Shaping a nanobody against Tail protein E

The starting design is a nanobody that lies against the helices of Tail protein E, using all three CDR loops and part of its framework. All structures and outcomes here come from computation, and none from experiment.

Target sequence: MKKVTLKQGILRGEKRITEIEVRKPLTKQLRGTNLTSLMQLSVDEWCIVLPRITTPKLDKADFATMSAADLLKLSGKALDLMSEDFDEADEEDSEEQGKGEILA

Starting nanobody: QVQLQESGGGLVQAGGSLRLSCAASGTLRNVYYRGWYRQAPGKEREFVAAIFSSGGTLYADSVKGRFTISRDNAKNTVYLQMNSLKPEDTAVYYCAVLERDDEDGGPVSYWGQGTQVTVSS

Structure prediction before any mutation:
Amino acid sequence: MKKVTLKQGILRGEKRITEIEVRKPLTKQLRGTNLTSLMQLSVDEWCIVLPRITTPKLDKADFATMSAADLLKLSGKALDLMSEDFDEADEEDSEEQGKGEILA
Amino acid sequence: QVQLQESGGGLVQAGGSLRLSCAASGTLRNVYYRGWYRQAPGKEREFVAAIFSSGGTLYADSVKGRFTISRDNAKNTVYLQMNSLKPEDTAVYYCAVLERDDEDGGPVSYWGQGTQVTVSS
């Protein structure tokens, strides 16, 4: 779970909210979405997923007035969190020492 | 600017294997992932596989268990090992990098020029 600081923020009543907590999306939260579109940070697809993984919970009214930059901050963070649960790739070493020895 | 160069495509019989490479020129910064997309004639480009900066991997359902993505950070290169190839895998394969744009928080995408993979029956 990570906080995202929005530049514009969202309005809830008279209060402007600029900090949104984003959770790791699990398979359940991705249902009904197109993976190709999600991997390219599609606005429409991430507007389906983000309500399932945010606190406060985002809704239609929030997205209708949200800046594109704020939406991309949220979806990009969610994509980063999603990657933390994936199986790690095999690393290939091209040199005995140096940068080829990263995260095992 | 980052430029991506694919190699390793070609013609192979069904059941065969190919290994694609994607070398990046320049410095990659704030990468969400590096990966592969493909486009068959008359179809939309589709996601195939990605390796995230964390090392985590993700595959499209159609290739799970047959394709393996890997990386060599010293060579700034990502690989796609494609096994048990089917005619349905015939497509132009594009290397892709999704970077964050730190100025306004928007992402930036880079695409290779593509390499043809043809799987004959």
């Amino acid at each position: 779970m990570k906080k995202v600081t929005l530049k514009q923020g969202i309005l809830r009543g008279e209060k402007r909210i600029t900090e949104i907590e984003v959770r790791k999306p699990l398979t359940k939260q991705l249902r009904g979405t197109n993976l190709t579109s999600l991997m390219q940070l599609s606005v429409d697809e991430w507007c389906i997923v983000l309500p399932r993984i945010t606190t406060p919970k985002l809704d239609k009214a929030d997205f209708a007035t949200m800046s594109a930059a704020d939406l991309l901050k949220l979806s990009g963070k969610a994509l980063d969190l999603m990657s933390e649960d994936f199986d790690e790739a095999d690393e290939e070493d091209s040199e005995e020492q140096g940068k080829g020895e990263i995260l095992a | 600017q980052v430029q991506l160069q694919e190699s390793g495509g070609g013609l192979v019989q069904a059941g065969g294997s190919l290994r694609l490479s994607c070398a990046a020129s320049g410095t990659l910064r704030n990468v969400y992932y590096r990966g592969w997309y493909r486009q068959a004639p008359g179809k939309e480009r589709e996601f195939v596989a990605a390796i995230f900066s964390s090392g985590g991997t993700l595959y499209a359902d159609s290739v799970k268990g047959r394709f393996t993505i890997s990386r060599d950070n010293a060579k700034n290169t990502v690989y796609l090992q494609m096994n048990s190839l089917k005619p349905e895998d015939t497509a132009v394969y594009y290397c892709a990098v999704l970077e964050r744009d730190d100025e306004d928080g928007g992402p930036v995408s880079y695409w290779g020029q593509g390499t043809q993979v043809t799987v004959s029956s």

Residues are numbered sequentially along each chain, without an antibody numbering scheme. The binder's Tyr33, Phe47, Phe52 and Leu58 gather around target Met39, while its Tyr32, Leu98 and Pro107 cover target Leu41. Binder Arg100 pairs with target Asp80, and CDR2 and the framework meet an acidic stretch from target Asp87 to Glu92. This design is the first running best, and each mutant is made from the running best of the moment.

Binder Thr57 hydrogen-bonds to the backbone of target Asp87 and rests against target Ala89. Is the T57L mutant predicted to bind more strongly than the running best? No, about equally. Leucine keeps the bond between backbones and the Ala89 contact. The side-chain hydrogen bond goes, as does a salt bridge from binder Arg71 to target Glu91, so both seem dispensable. Thr57 stays.

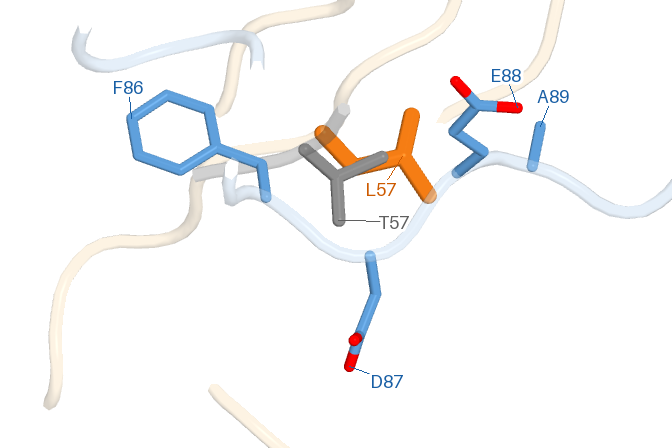
T57L beside target Phe86, Asp87 and Ala89, with the old side chain gray, the new one orange and the target's residues blue. Dashes in these pictures mark polar contacts in a single prediction; the text goes by what most predictions agree on, which may be fewer bonds.

Binder Tyr33 lies against target Met39 and Leu79 and hydrogen-bonds to the Met39 backbone. What does Y33L do to predicted affinity? It lowers it sharply, and the mutant cannot be placed reliably on the target. Leucine is hydrophobic too, but the site probably needs tyrosine's reach or its hydroxyl.

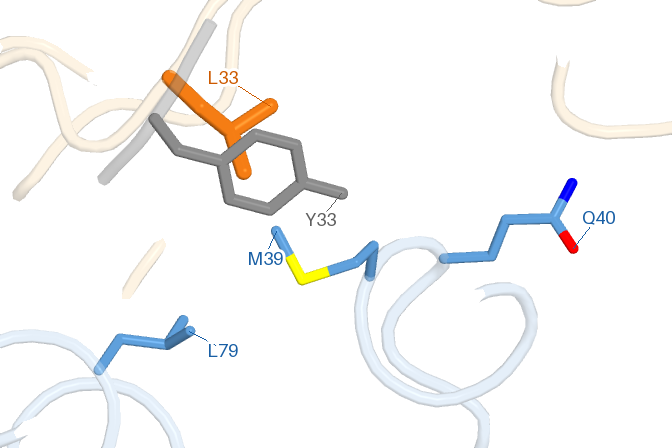
Y33L with target Met39, Gln40 and Leu79.

Binder Ser53 only grazes target Leu103. If S53W is introduced, is binding predicted to drop? No, it is predicted to stay level, and serine remains. Tryptophan finds no lasting partner, which suggests that there is room here but little for a large ring to grip.

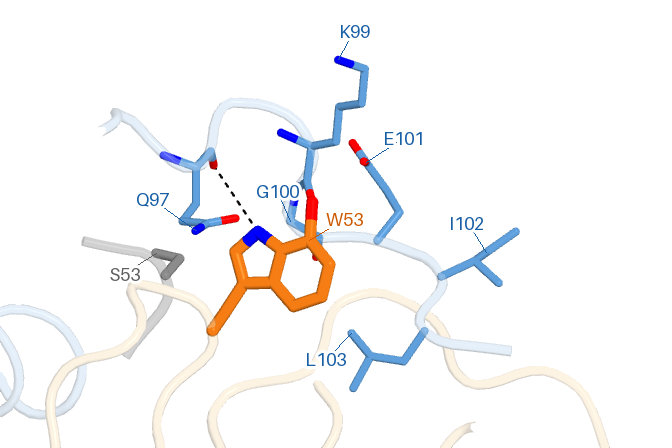
S53W near target Gln97, Lys99, Ile102 and Leu103.

Y33V replaces the binder tyrosine that spans target Met39 and Leu79. Is this mutant expected to bind more strongly than the running best? No, far more weakly, and no dependable pose emerges. Short, branched valine cannot make the hydroxyl's hydrogen bond and likely leaves a gap.

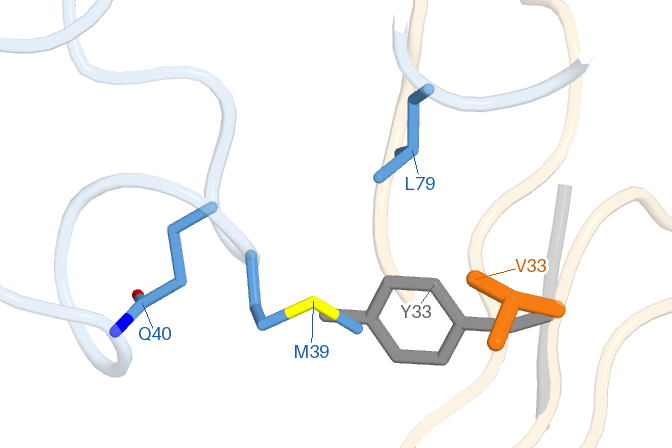
Y33V laid onto the earlier pose, with target Met39, Gln40 and Leu79.

Binder Leu58 presses against target Met39 and Phe86. What does L58S do to computed affinity? It lowers it greatly, leaving the binder's placement uncertain. Small, polar serine is probably a poor cover for these hydrophobic side chains.

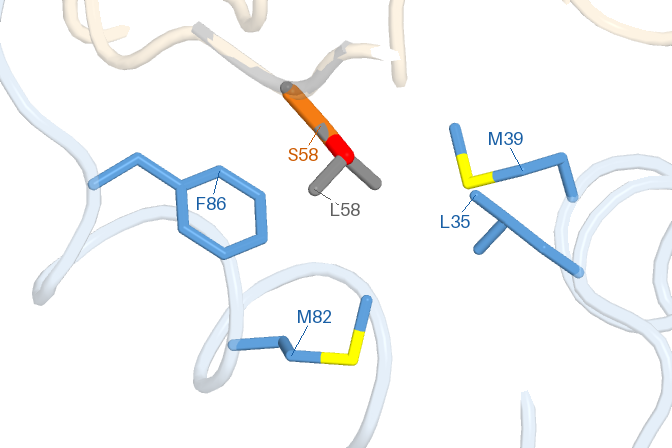
L58S laid onto the earlier pose, with target Leu35, Met39, Met82 and Phe86.

The binder's Tyr33 holds target Met39 and Leu79, its Arg100 pairs with target Asp80, and its Asp104 brushes target Lys7 and Ala69. With Y33L/R100S/D104G, is binding predicted to drop? Yes, it is. The binder shifts: its Leu33 only skims target Met39, the Asp80 salt bridge disappears, and its Phe47 trades a hydrogen bond with target Thr36 for one with target Gln40. The contacts do not explain why the loss is milder than with Y33L alone.

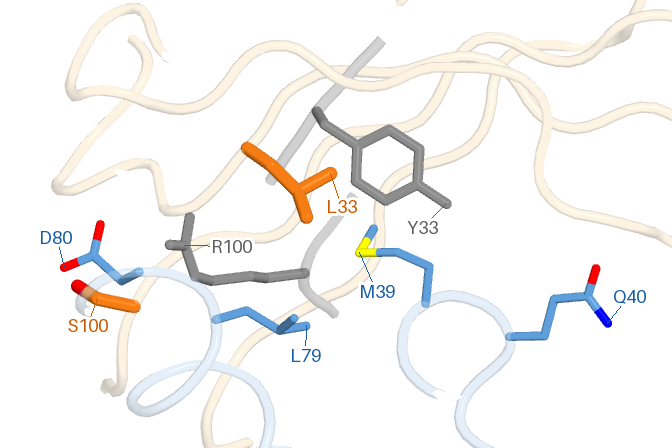
Y33L and R100S with target Met39, Gln40, Leu79 and Asp80.

S53T adds a methyl group to the binder serine that grazes target Leu103. Is this mutant a stronger predicted binder than the running best? Yes, stronger, and it becomes the running best. Thr53 has no stable target contact, and as the pose shifts, CDR2 loses hydrogen bonds to target Asp87 and Ala89. The contacts leave the gain unexplained, though threonine may influence the loop's shape.

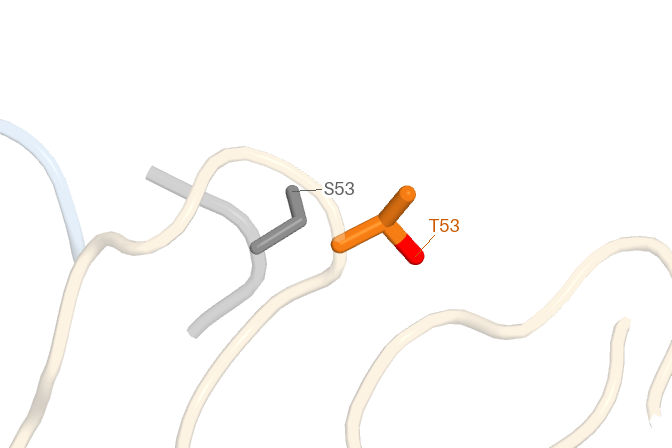
S53T, with no target residue near enough to draw.

Binder Thr57 now only skims target Ser83 and Phe86, while the binder's Tyr33 and Arg100 still bond to target Met39 and Asp80, respectively. What does Y33W/T57P/R100K do to predicted affinity? It lowers it steeply, and no trustworthy pose remains. Tryptophan may crowd the site or proline may distort CDR2, but their effects cannot be separated from that of lysine.

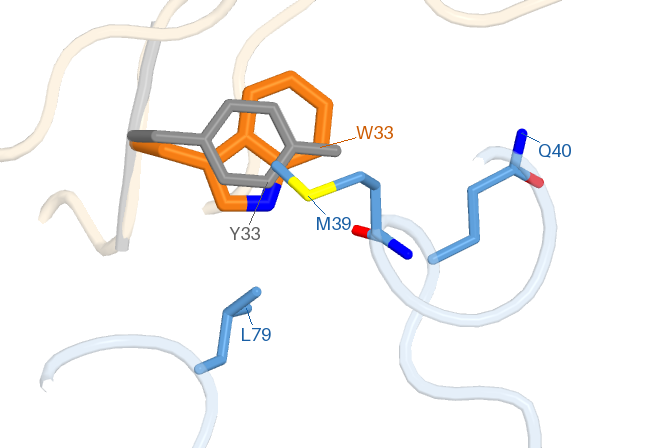
Y33W laid onto the earlier pose, with target Met39, Gln40 and Leu79.

Binder Gly105, in CDR3, lightly touches target Leu72. If G105R is introduced, is binding predicted to drop? Yes, by a large margin. The binder takes a different pose, in which arginine merely brushes target Lys7. The loop may need glycine's small size or flexibility.

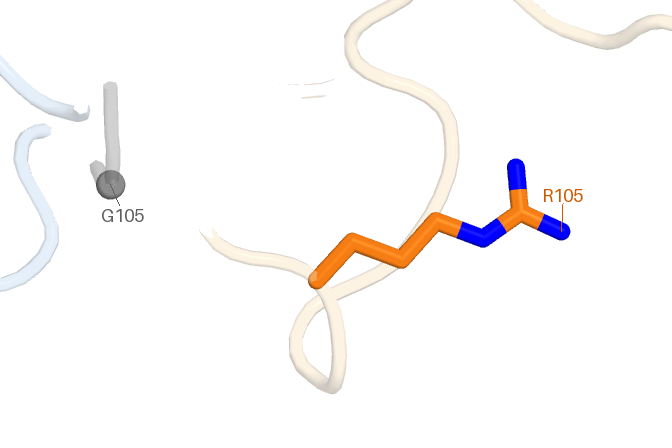
G105R, with the old binder laid onto the new pose.

Y33F removes the hydroxyl through which binder Tyr33 bonds to the backbone of target Met39. Is this mutant predicted to bind more strongly than the running best? No, far more weakly, and its position on the target is unresolved. Since the ring survives, the hydrogen bond is probably a key part of what tyrosine supplies.

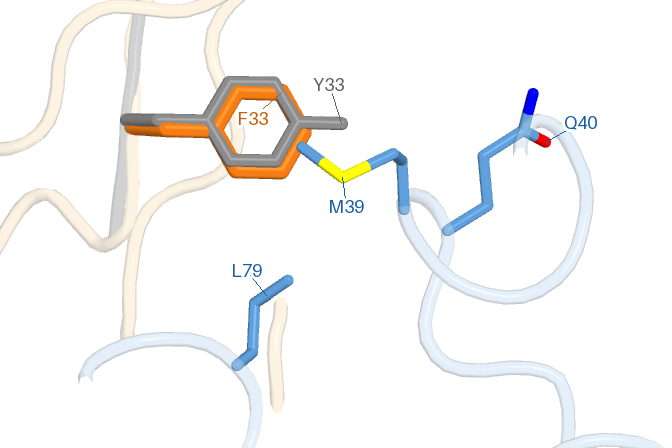
Y33F laid onto the earlier pose, with target Met39, Gln40 and Leu79.

Binder Thr57 sits at the edge of target Ser83 and Phe86. What does T57I do to modelled affinity? It lowers it. The pose shifts, and isoleucine makes only glancing contact with Phe86. Leucine was tolerated here before S53T, so the lost hydroxyl is not an obvious cause, and the contacts offer no other.

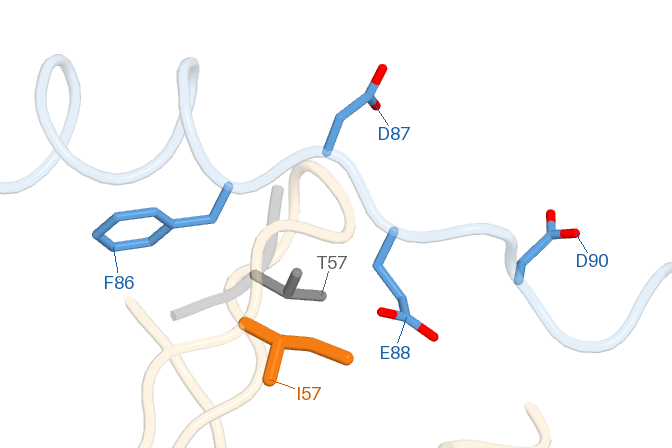
T57I with target Phe86, Asp87, Glu88 and Asp90.

Binder Tyr32 lies on target Leu41, Gly76 and Leu79, while the binder's Ala50 and Tyr59 graze target Met39 and Leu35, respectively. With Y32F/A50G/Y59P, is binding predicted to drop? Yes, severely, and no reliable pose is found. Glycine and proline can both unsettle a beta strand and may do so around CDR2, though no single replacement can be blamed.

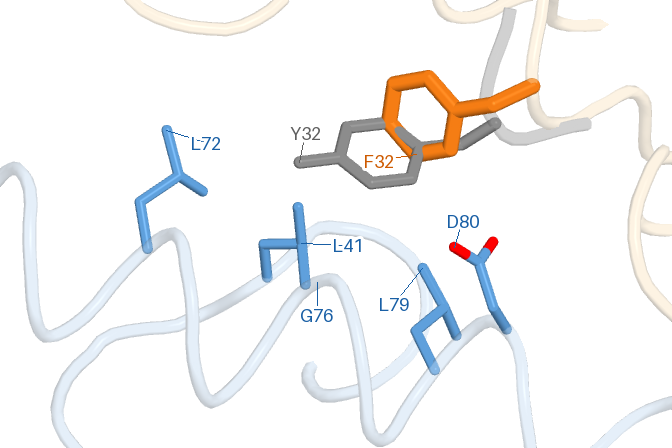
Y32F laid onto the earlier pose, with target Leu41, Gly76, Leu79 and Asp80.

Binder Asp101 has no consistent contact with the target. Is the D101N mutant expected to bind more strongly than the running best? Yes, and the replacement is carried forward with S53T. Asn101 just reaches target Leu72, which hardly accounts for the gain. Shedding a negative charge near an acidic target may help.

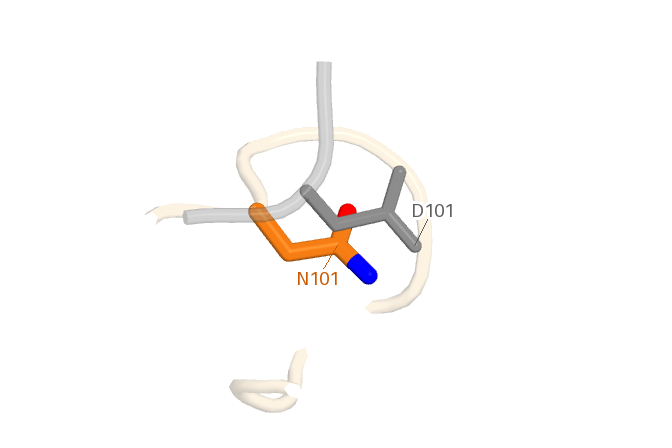
D101N, with no target residue near enough to draw.

The binder's Tyr32 touches target Leu41, Gly76, Leu79 and Asp80, its Arg100 pairs with that aspartate, and its Pro107 rests on target Leu41. What does Y32F/R100V/P107V do to predicted affinity? It raises it, and all three replacements join the running best. Phe32 keeps the tyrosine's contacts except Asp80, Val100 gives up the salt bridge to sit against target Leu72, and Val107 stays on Leu41. In the shifted pose, binder Thr57 gains a backbone hydrogen bond with target Glu84, binder Leu98 moves from target Leu41 to Gln40, and binder Tyr33 leaves target Leu79. A more hydrophobic face likely suits this patch, but the credit belongs to the set.

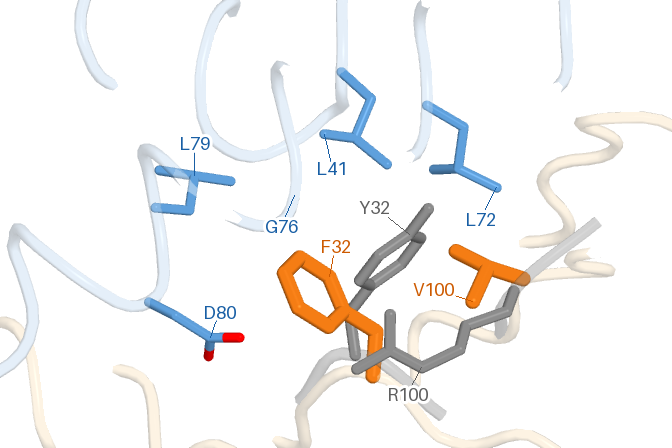
Y32F and R100V with target Leu41, Leu72, Leu79 and Asp80, the old binder laid onto the new pose.

Binder Gly106 brushes target Leu72. If G106A is introduced, is binding predicted to drop? No, it is predicted to hold steady, so glycine stays. Alanine makes the same faint contact, and its methyl group apparently adds little.

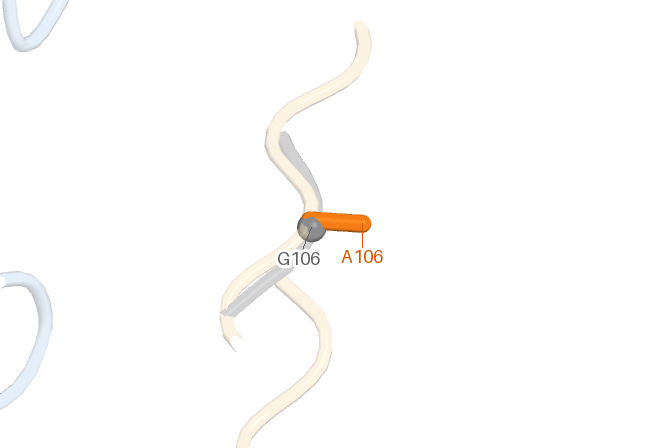
G106A, with no target residue near enough to draw.

Binder Val108 makes no lasting contact with the target. Is the V108N mutant a stronger predicted binder than the running best? No, a much weaker one, with no dependable pose. The interface contacts do not explain this. Valine may support CDR3 from within the binder in a way that polar asparagine cannot.

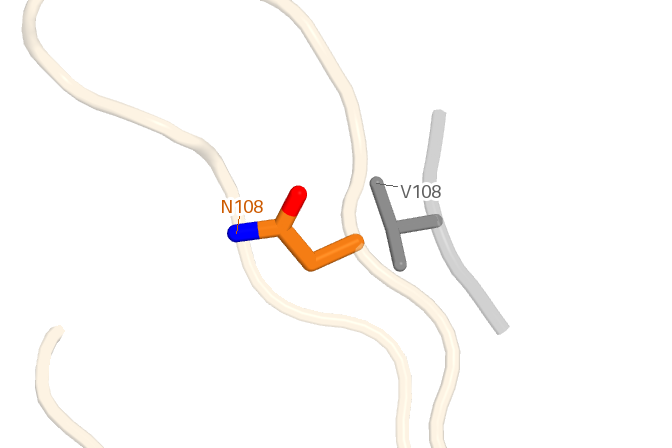
V108N laid onto the earlier pose.

Binder Asp102 grazes target Ala69 and Leu72. What does D102L do to computed affinity? Nothing meaningful, and the running best stands. Leucine settles against target Leu72 and Lys73, so added contact need not bring a predicted gain.

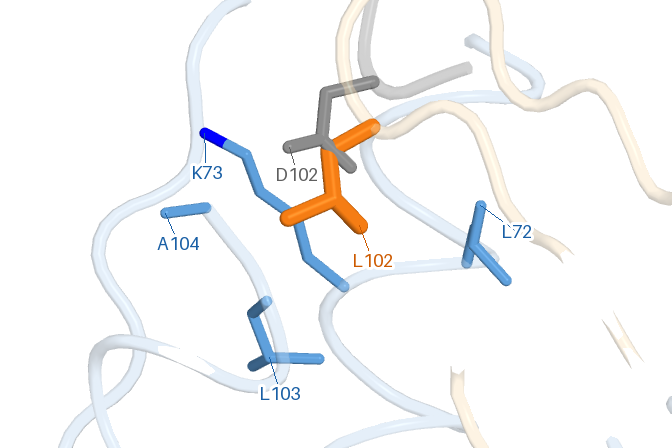
D102L with target Leu72, Lys73, Leu103 and Ala104.

The best design overall carries Y32F/S53T/R100V/D101N/P107V. It has a confidently modelled interface and is predicted to bind far better than the start.

Final nanobody: QVQLQESGGGLVQAGGSLRLSCAASGTLRNVFYRGWYRQAPGKEREFVAAIFTSGGTLYADSVKGRFTISRDNAKNTVYLQMNSLKPEDTAVYYCAVLEVNDEDGGVVSYWGQGTQVTVSS

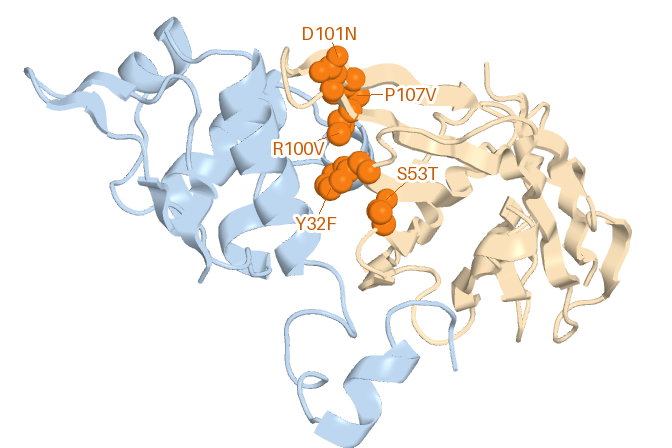
The final complex, with the target pale blue, the binder pale orange and the side chains that differ from the start as orange spheres.

The predictions favor a binder that encloses target Met39. That calls for tyrosine at binder position 33, bonded to the methionine's backbone, with aromatic Phe47 and Phe52 and hydrophobic Leu58 around it and Tyr37 against target Thr36 and Gln40. They also favor the binder's nonpolar Phe32, Val100 and Val107, taken together, over target Leu41, Leu72, Gly76 and Leu79, even without a salt bridge to target Asp80. Threonine at binder position 53 and neutral asparagine at 101 are preferred despite little direct contact.

In the binder, the predictions argue against replacing Tyr33, even with phenylalanine, and against serine at 58, asparagine at 108, arginine at 105 and isoleucine at 57. Prolines in CDR2 also deserve caution, although they appear only alongside other replacements.